Q: How can an antibody grip a surface where positive and negative side chains sit beside a hydrophobic patch? The target is a bacterial GIY-YIG domain-containing protein.

Target: MNYVYILMCSDNKTYIGCTDDLKERIDRHNKGSVPATKDRLPVKLISYFAFLNKYTAFNFEKYLKSGSGRAFLKKHDIII

Starting Fv: VH: QITLKESGPTLVKPTQTLTLTCTFSGFSLSTAGMAVSWIRQPPGKALEWLASIYSKDNKQYNPSLKSRLTVTKDTSKNQVVLTMTNMDPVDTATYYCARVEAGILDYWGQGTLVTVSS VL: DIQMTQSPSSLSTSVGDRVTITCRASQDILDYLAWYQQKPGKAPKLLIYDASKLQSGVASRFSGSGSGTDFTFTISSLQPEDVATYFCQQRWGLYYTFGQGTKLEIK

Here is the predicted structure of the unmutated complex.
């Protein structure tokens, strides 16, 4: 299973990532072992999407990081 | 070995500002993912989280108390300071500091009882 | 705000008995739950983290289980030194909330 996940960070901004082990990855964020979030702790998991196909997950992560992806997240009340 | 100890006044009058210091050893707040939290416990009641401060000076506050709380750190002294304004008798509690590692409160100080009375 | 409700509020039982304490979260917190022991006049001590993982140096008679909203803490065989208040704590949100505690006594 491949997960695209969304974190709320301490700066009130989101982080979007992809992983095959969601709990391990969230724990690594809160240990400070992920450079993109180590200065933005604590982080909270607010949503995730699960995909069987890893290329589908990768493409969805890329989409969510785009302007239209952000609009999608706001439209569905996933982010503010 | 990891230790934390709370220090400050044990008696405060209503409306005064409480300042508590947590002095710790055996770890550093310069390490990513480390934090110190303040938690209080009124006599016979549940624990209540107050605030946390992280290695990069990121701070989190209990929303119901945020306007009254300030947390700061002095990394060179291994100290964290909690300031709580406008104290009231309902704020009488034992105040603890604790280490946060990867989001887990794993080591706690012994606590200090703060009584708020006229 | 995630509320934690423990049951029972107090318990009196005999040395060697199995002890069970429950904790319910007001929403799904996955396994982001910890159990603490607090003896009178002492600081809380972490026993169990992430619902079921035993903290280093903690006796194996202590265990935890559950996920989602319902969690159980167990002492397999009560010892005299286990007289304390026990409470759960969630870490799912960006802040911590605690159960009200269960006072455990020996008959």
């Amino acid at each position: 299973m491949n997960y695209v996940y969304i974190l709320m960070c301490s700066d009130n901004k989101t982080y979007i990532g992809c992983t095959d082990d969601l709990k391990e990855r969230i724990d690594r964020h809160n240990k400070g072992s992920v450079p993109a979030t180590k200065d933005r702790l604590p982080v909270k998991l607010i949503s995730y999407f699960a995909f069987l196909n890893k290329y589908t997950a990768f493409n969805f992560e890329k989409y969510l990081k785009s302007g239209s992806g952000r609009a999608f997240l706001k439209k569905h009340d996933i982010i503010i | 070995q990891i230790t934390l100890k709370e220090s400050g006044p044990t008696l405060v009058k209503p409306t005064q500002t409480l300042t508590l210091t947590c002095t710790f050893s055996g770890f550093s707040l310069s390490t990513a993912g480390m934090a110190v939290s303040w938690i209080r416990q009124p006599p016979g009641k549940a624990l209540e989280w107050l605030a946390s401060i992280y290695s990069k000076d990121n701070k989190q506050y209990n929303p119901s108390l945020k306007s009254r709380l300030t947390v700061t750190k002095d990394t060179s002294k291994n100290q964290v300071v909690l300031t709580m304004t406008n104290m009231d008798p309902v704020d009488t509690a034992t105040y603890y500091c604790a280490r946060v590692e990867a989001g887990i409160l794993d080591y706690w100080g012994q606590g200090t009882l703060v009584t708020v009375s006229s | 705000d995630i509320q934690m409700t423990q049951s029972p509020s107090s318990l009196s039982t005999s040395v060697g008995d199995r002890v069970t304490i429950t904790c319910r979260a007001s929403q799904d917190i996955l396994d982001y739950l910890a159990w603490y022991q607090q003896k009178p006049g002492k600081a809380p001590k972490l026993l169990i983290y992430d619902a079921s993982k035993l903290q280093s140096g903690v006796a194996s008679r202590f265990s935890g289980s559950g996920s989602g909203t319902d969690f159980t803490f167990t002492i397999s065989s009560l010892q005299p030194e286990d007289v304390a208040t026990y409470f759960c704590q969630q870490r799912w949100g960006l802040y911590y909330t605690f159960g009200q505690g269960t006072k455990l006594e020996i008959k």

A: It has to match both chemistries. With each chain numbered sequentially, VL Asp31 and Asp50 form salt bridges with Lys23 on a target helix, and VL Arg91 pairs with nearby Asp27. VH Tyr54, VL Trp92 and VL Leu94 cover the target's largely hydrophobic stretch from Leu41 to Leu45. All structures and binding changes here are computed, not measured.

Q: What do valine in place of VH Gly33, glycine in place of VL Asp31 and tyrosine in place of VL Asp50 do to binding?

A: They greatly impair predicted binding. No reliable pose emerges, but removing both salt bridges to target Lys23 may contribute.

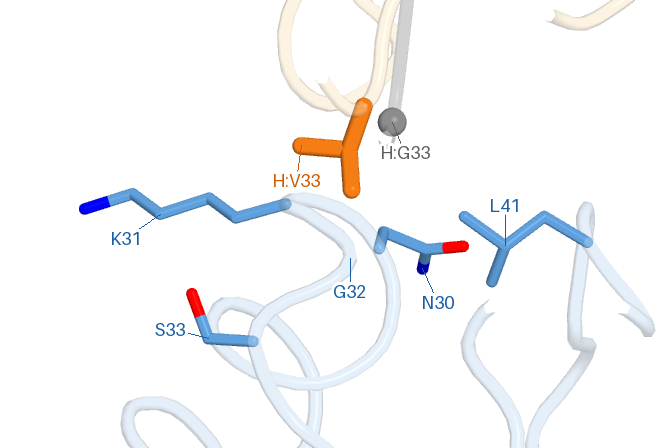
Valine at VH 33 near target Asn30 and Leu41, overlaid on the parent pose, with the old residue gray, the new orange and the target blue. These views use one predicted model apiece and draw its polar contacts as dashes; some don't hold up in repeat predictions, and the text doesn't count them.

Q: What is the expected effect of isoleucine in place of VH Tyr54, tryptophan in place of VL Asp50 and tyrosine in place of VL Trp92?

A: Much weaker expected binding. The original residues meet target Leu41, Pro42, Lys23 and Leu45; their replacements cannot be placed confidently.

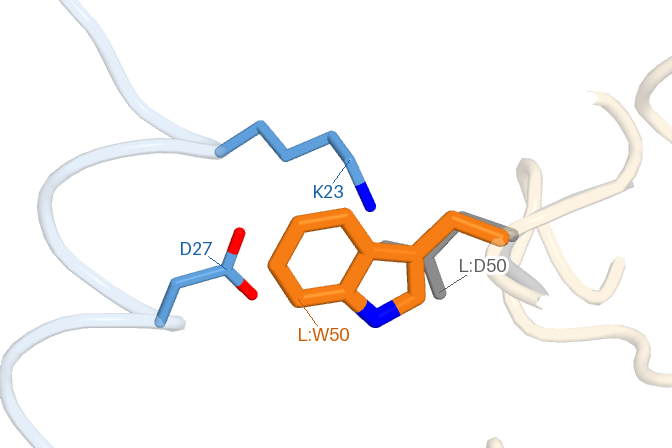
Tryptophan at VL 50 near target Lys23 and Asp27, overlaid on the parent pose.

Q: Does affinity improve with threonine, valine and isoleucine in place of VL Asp31, Tyr32 and Leu94?

A: No, predicted affinity drops sharply, and the pose is uncertain. Two partners of target Lys23 change alongside the leucine covering Pro42 to Lys44, so no single edit can be blamed.

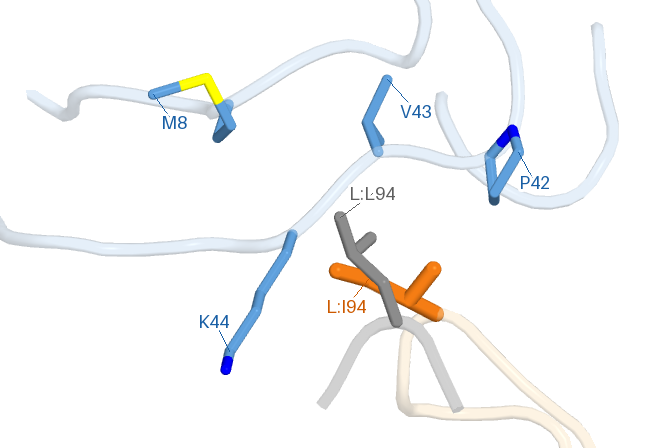
Isoleucine at VL 94 near target Pro42, Val43 and Lys44.

Q: Tighter or looser with alanine and methionine in place of VL Asp50 and Arg91?

A: Far looser in the prediction, with no dependable pose. Each original residue meets one opposite and one like charge at target Lys23 and Asp27. Losing the attractions may outweigh relieving the repulsions.

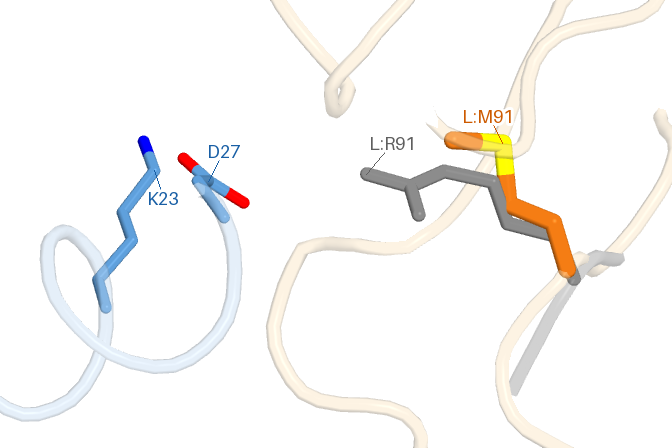
Methionine at VL 91 near target Lys23 and Asp27.

Q: What about binding with asparagine, phenylalanine and tyrosine in place of VL Asp31, Tyr32 and Trp92?

A: Modelled binding is impaired. This mutant's contacts are unresolved, but even these conservative edits remove a charge facing target Lys23 and shrink the ring against Leu45.

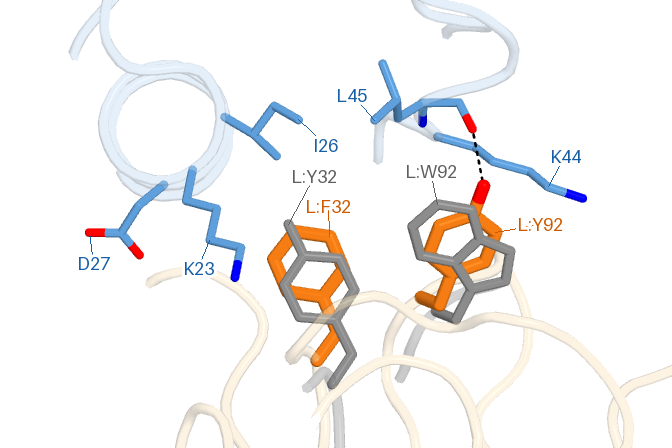
Tyrosine at VL 92 and phenylalanine at VL 32, with target Lys23 and Leu45.

Q: What is expected from arginine in place of VL Tyr32, with phenylalanines in place of VL Trp92 and Leu94?

A: They are expected to enhance binding, and this mutant becomes the parent sequence. Where tyrosine only rested against target Lys23, VL Arg32 hydrogen-bonds to its backbone and forms a salt bridge with Asp27. VL Phe92 keeps the contact with target Leu45, while VL Phe94 retains Lys44 and reaches Met8.

Meanwhile, VL Asp50 loses its bridge to target Lys23, and VL Arg91 no longer sits near that like charge. The new polar bonds plausibly help, though no edit is isolated.

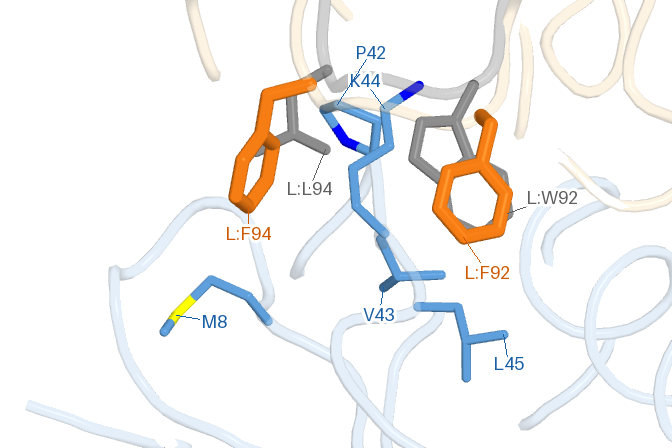
Phenylalanines at VL 92 and 94 near target Met8, Lys44 and Leu45.

Q: Do valine and arginine in place of VH Met34 and Gly103 improve affinity?

A: Yes, predicted affinity improves, and both join the parent sequence. VH Arg103 lies against target Asn30 and Pro42, where glycine had no lasting contact, so its long side chain may fill a gap. Neither residue at VH 34 steadily touches the target, though an indirect effect is possible.

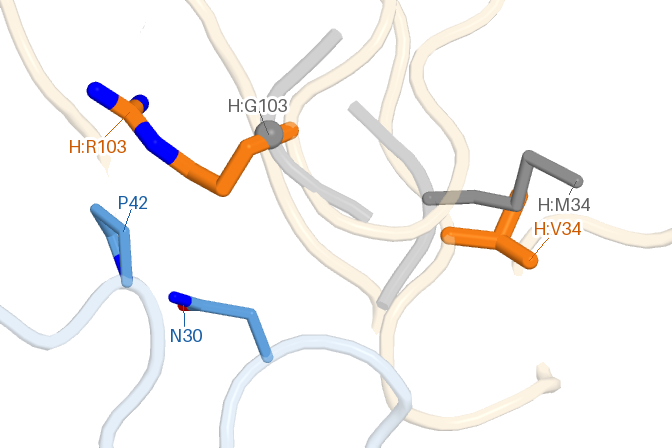
Arginine at VH 103 and valine at VH 34, with target Asn30 and Pro42.

Q: Tighter or looser with leucine in place of VH Gly33?

A: Much looser, as modelled. The glycine just grazes target Asn30, Lys31, Gly32 and Leu41. A side chain may disturb that close approach, though there is no trustworthy pose to show it.

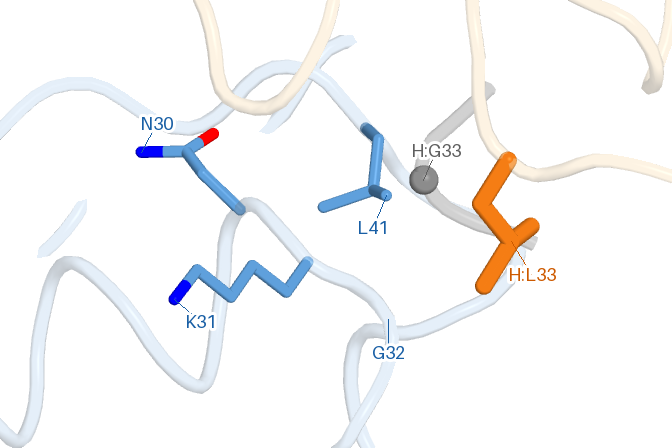
Leucine at VH 33 near target Asn30, Lys31, Gly32 and Leu41.

Q: And binding with tyrosine in place of that same VH Gly33?

A: Predicted binding is impaired. Tyrosine leans on target Lys31, while VH Ala32 gains contact with target Lys38 and VL Leu30 with target Lys23. This suggests the interface shifts to accommodate it. Tyrosine costs less than leucine, so size alone is not the explanation.

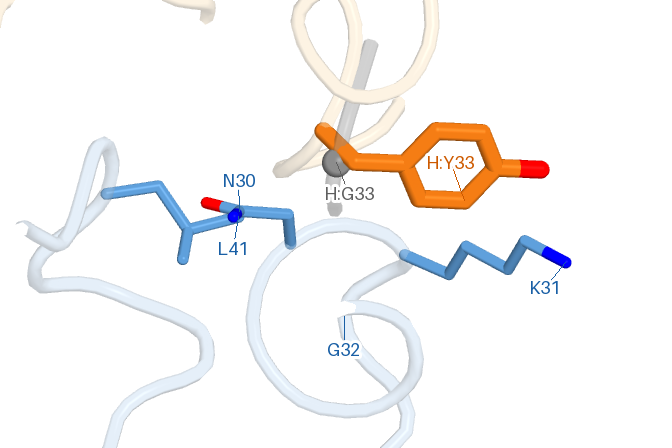
Tyrosine at VH 33 near target Lys31 and Leu41.

Q: What should glycine in place of VH Tyr54 do, alongside isoleucine and tyrosine in place of VL Asp31 and Phe92?

A: They are expected to diminish binding greatly. The ring covering target Leu41 and Pro42 disappears, and the partners of Lys23 and Leu45 change too. How this mutant docks is unclear.

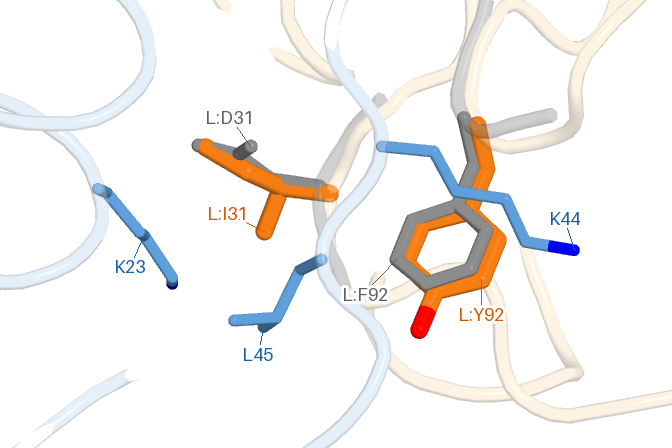
Tyrosine at VL 92 and isoleucine at VL 31, with target Lys23 and Leu45, overlaid on the parent pose.

Q: Does glutamine in place of VL Gly93 improve affinity?

A: No, computed affinity falls steeply, without a settled pose. Glycine only brushes target Lys44, so contacts explain little. The loop may need its small size or backbone flexibility.

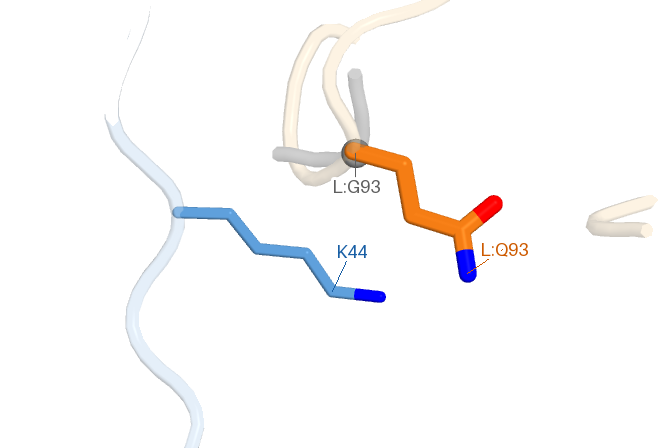
Glutamine at VL 93 near target Lys44, overlaid on the parent pose.

Q: Tighter or looser with phenylalanine and arginine in place of VH Tyr54 and Asn58, plus serine in place of VL Arg91?

A: Far looser by prediction, with the new contacts undetermined. The edits put at risk, respectively, packing against target Leu41 and Pro42, a hydrogen bond to the Leu41 backbone, and a salt bridge to Asp27.

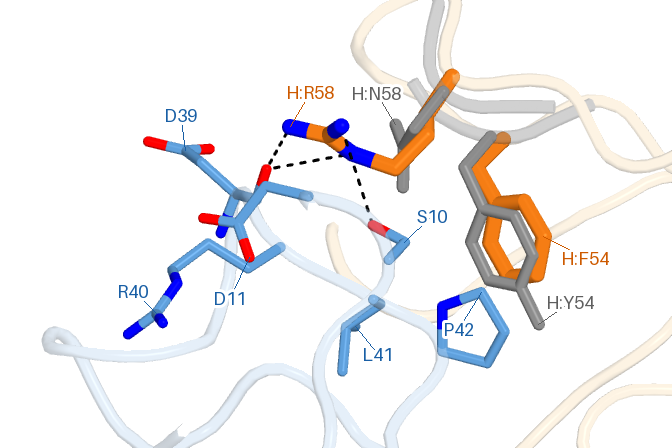
Arginine at VH 58 and phenylalanine at VH 54 near target Asp39, Leu41 and Pro42.

Q: What does isoleucine in place of VH Tyr54 do alone?

A: It severely impairs predicted binding and leaves the pose in doubt. Hydrophobicity is apparently not enough: a flat ring probably covers target Leu41 and Pro42 better than a branched chain.

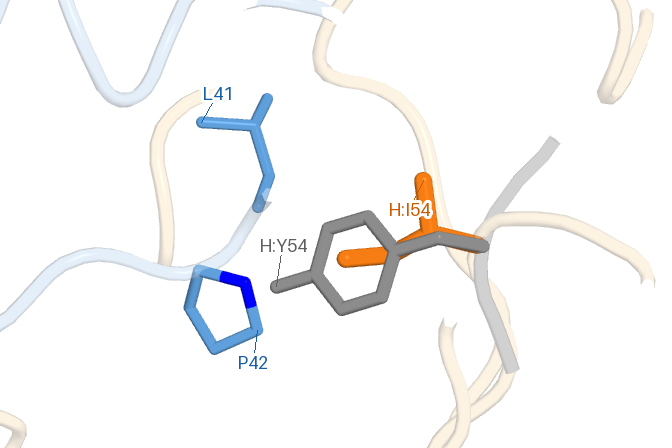
Isoleucine at VH 54 near target Leu41 and Pro42, overlaid on the parent pose.

Q: What is expected from glycine, lysine and isoleucine in place of VL Leu30, Arg32 and Phe94?

A: A large expected loss of binding, with no reliable geometry. In the parent sequence, VL Leu30 skims target Lys23 and Leu45, and VL Phe94 now spans target Met8, Cys9 and Pro42 to Lys44. Isoleucine may cover less, and lysine may not reproduce arginine's simultaneous bonds to target Lys23 and Asp27.

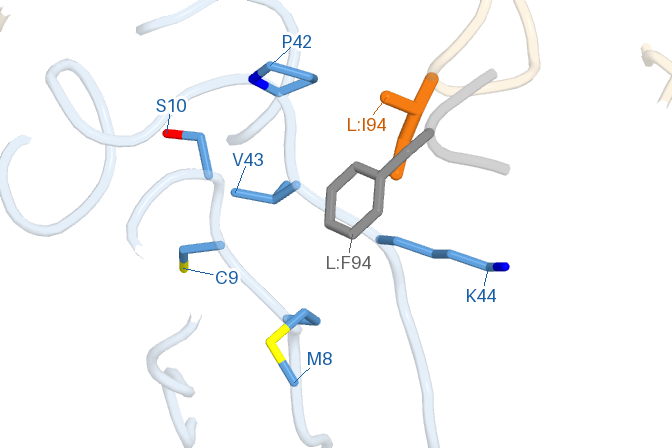
Isoleucine at VL 94 near target Met8, Cys9 and Pro42.

Q: Does tyrosine in place of VL Arg91 improve affinity?

A: Yes, modelled affinity improves, and the edit enters the parent sequence. The contacts do not readily explain it. Tyrosine gives up a salt bridge to target Asp27 and makes no steady contact itself. VL Arg32 also loses its backbone hydrogen bond, while VH Ala102 gains target Asn30. Perhaps a second arginine is unnecessary once VL Arg32 pairs with Asp27.

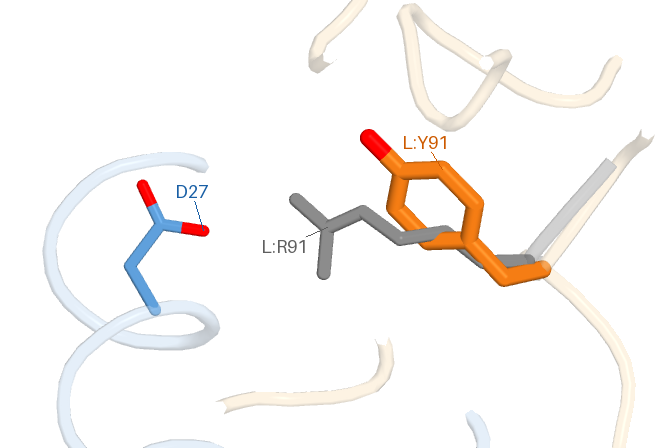
Tyrosine at VL 91, with target Asp27.

Q: Tighter or looser with tryptophan and histidine in place of VH Tyr54 and Lys56, plus tryptophan in place of VL Leu30?

A: Looser, as predicted. VH Trp54 keeps target Leu41 and Pro42, and VH His56 keeps Asp39 while adding a hydrogen bond to the Leu41 backbone. VL Trp30 spreads over target Leu22, Lys23, Ile26, Leu45 and Tyr48, and VH Asn58 bonds to target Ser10. However, VH Ala102 loses target Asn30 and VL Asp31 loses target Lys23, so the added bulk may disturb the fit elsewhere.

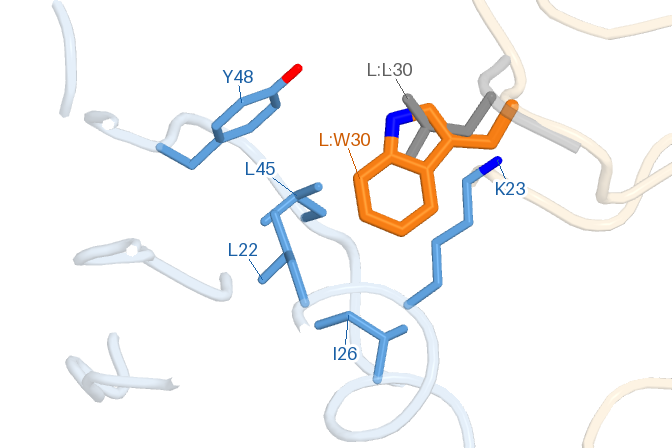
Tryptophan at VL 30 near target Leu22, Ile26 and Tyr48.

Q: Which design comes out best overall?

A: The one carrying VH Val34 and Arg103 with VL Arg32, Tyr91, Phe92 and Phe94. Its predicted binding is far better than the starting design's, with moderate confidence in the interface.

Final Fv: VH: QITLKESGPTLVKPTQTLTLTCTFSGFSLSTAGVAVSWIRQPPGKALEWLASIYSKDNKQYNPSLKSRLTVTKDTSKNQVVLTMTNMDPVDTATYYCARVEARILDYWGQGTLVTVSS VL: DIQMTQSPSSLSTSVGDRVTITCRASQDILDRLAWYQQKPGKAPKLLIYDASKLQSGVASRFSGSGSGTDFTFTISSLQPEDVATYFCQQYFGFYYTFGQGTKLEIK

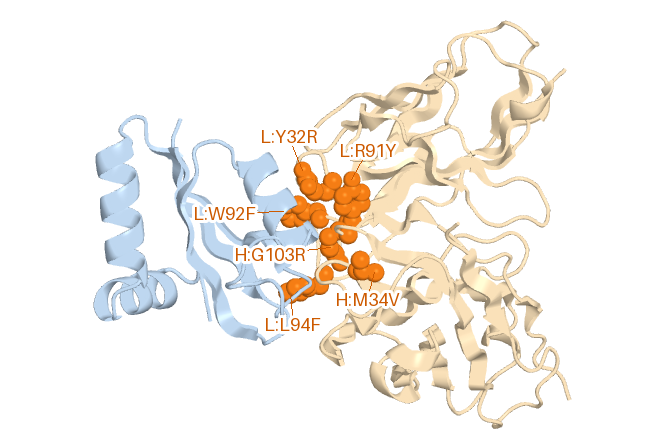
The final complex, with the target pale blue, the binder pale orange and the changed side chains as orange spheres.

Q: What does this target want from a binder?

A: The predictions favor aromatic cover for the hydrophobic stretch: VH Tyr54 on target Leu41 and Pro42, VL Phe92 on target Leu45, and VL Phe94 across target Met8, Cys9 and Pro42 to Lys44. They also favor designs with arginine at VL 32 facing target Asp27, a long side chain at VH 103 reaching target Asn30 and Pro42, and VH Asn58 bonding to the target backbone. With those present, tyrosine is preferred to arginine at VL 91.

They argue against replacing the glycines at VH 33 and VL 93, trading the VH 54 ring for a branched chain, or adding bulk merely to gain contacts. Preferences drawn from combined edits remain less certain than those from single ones.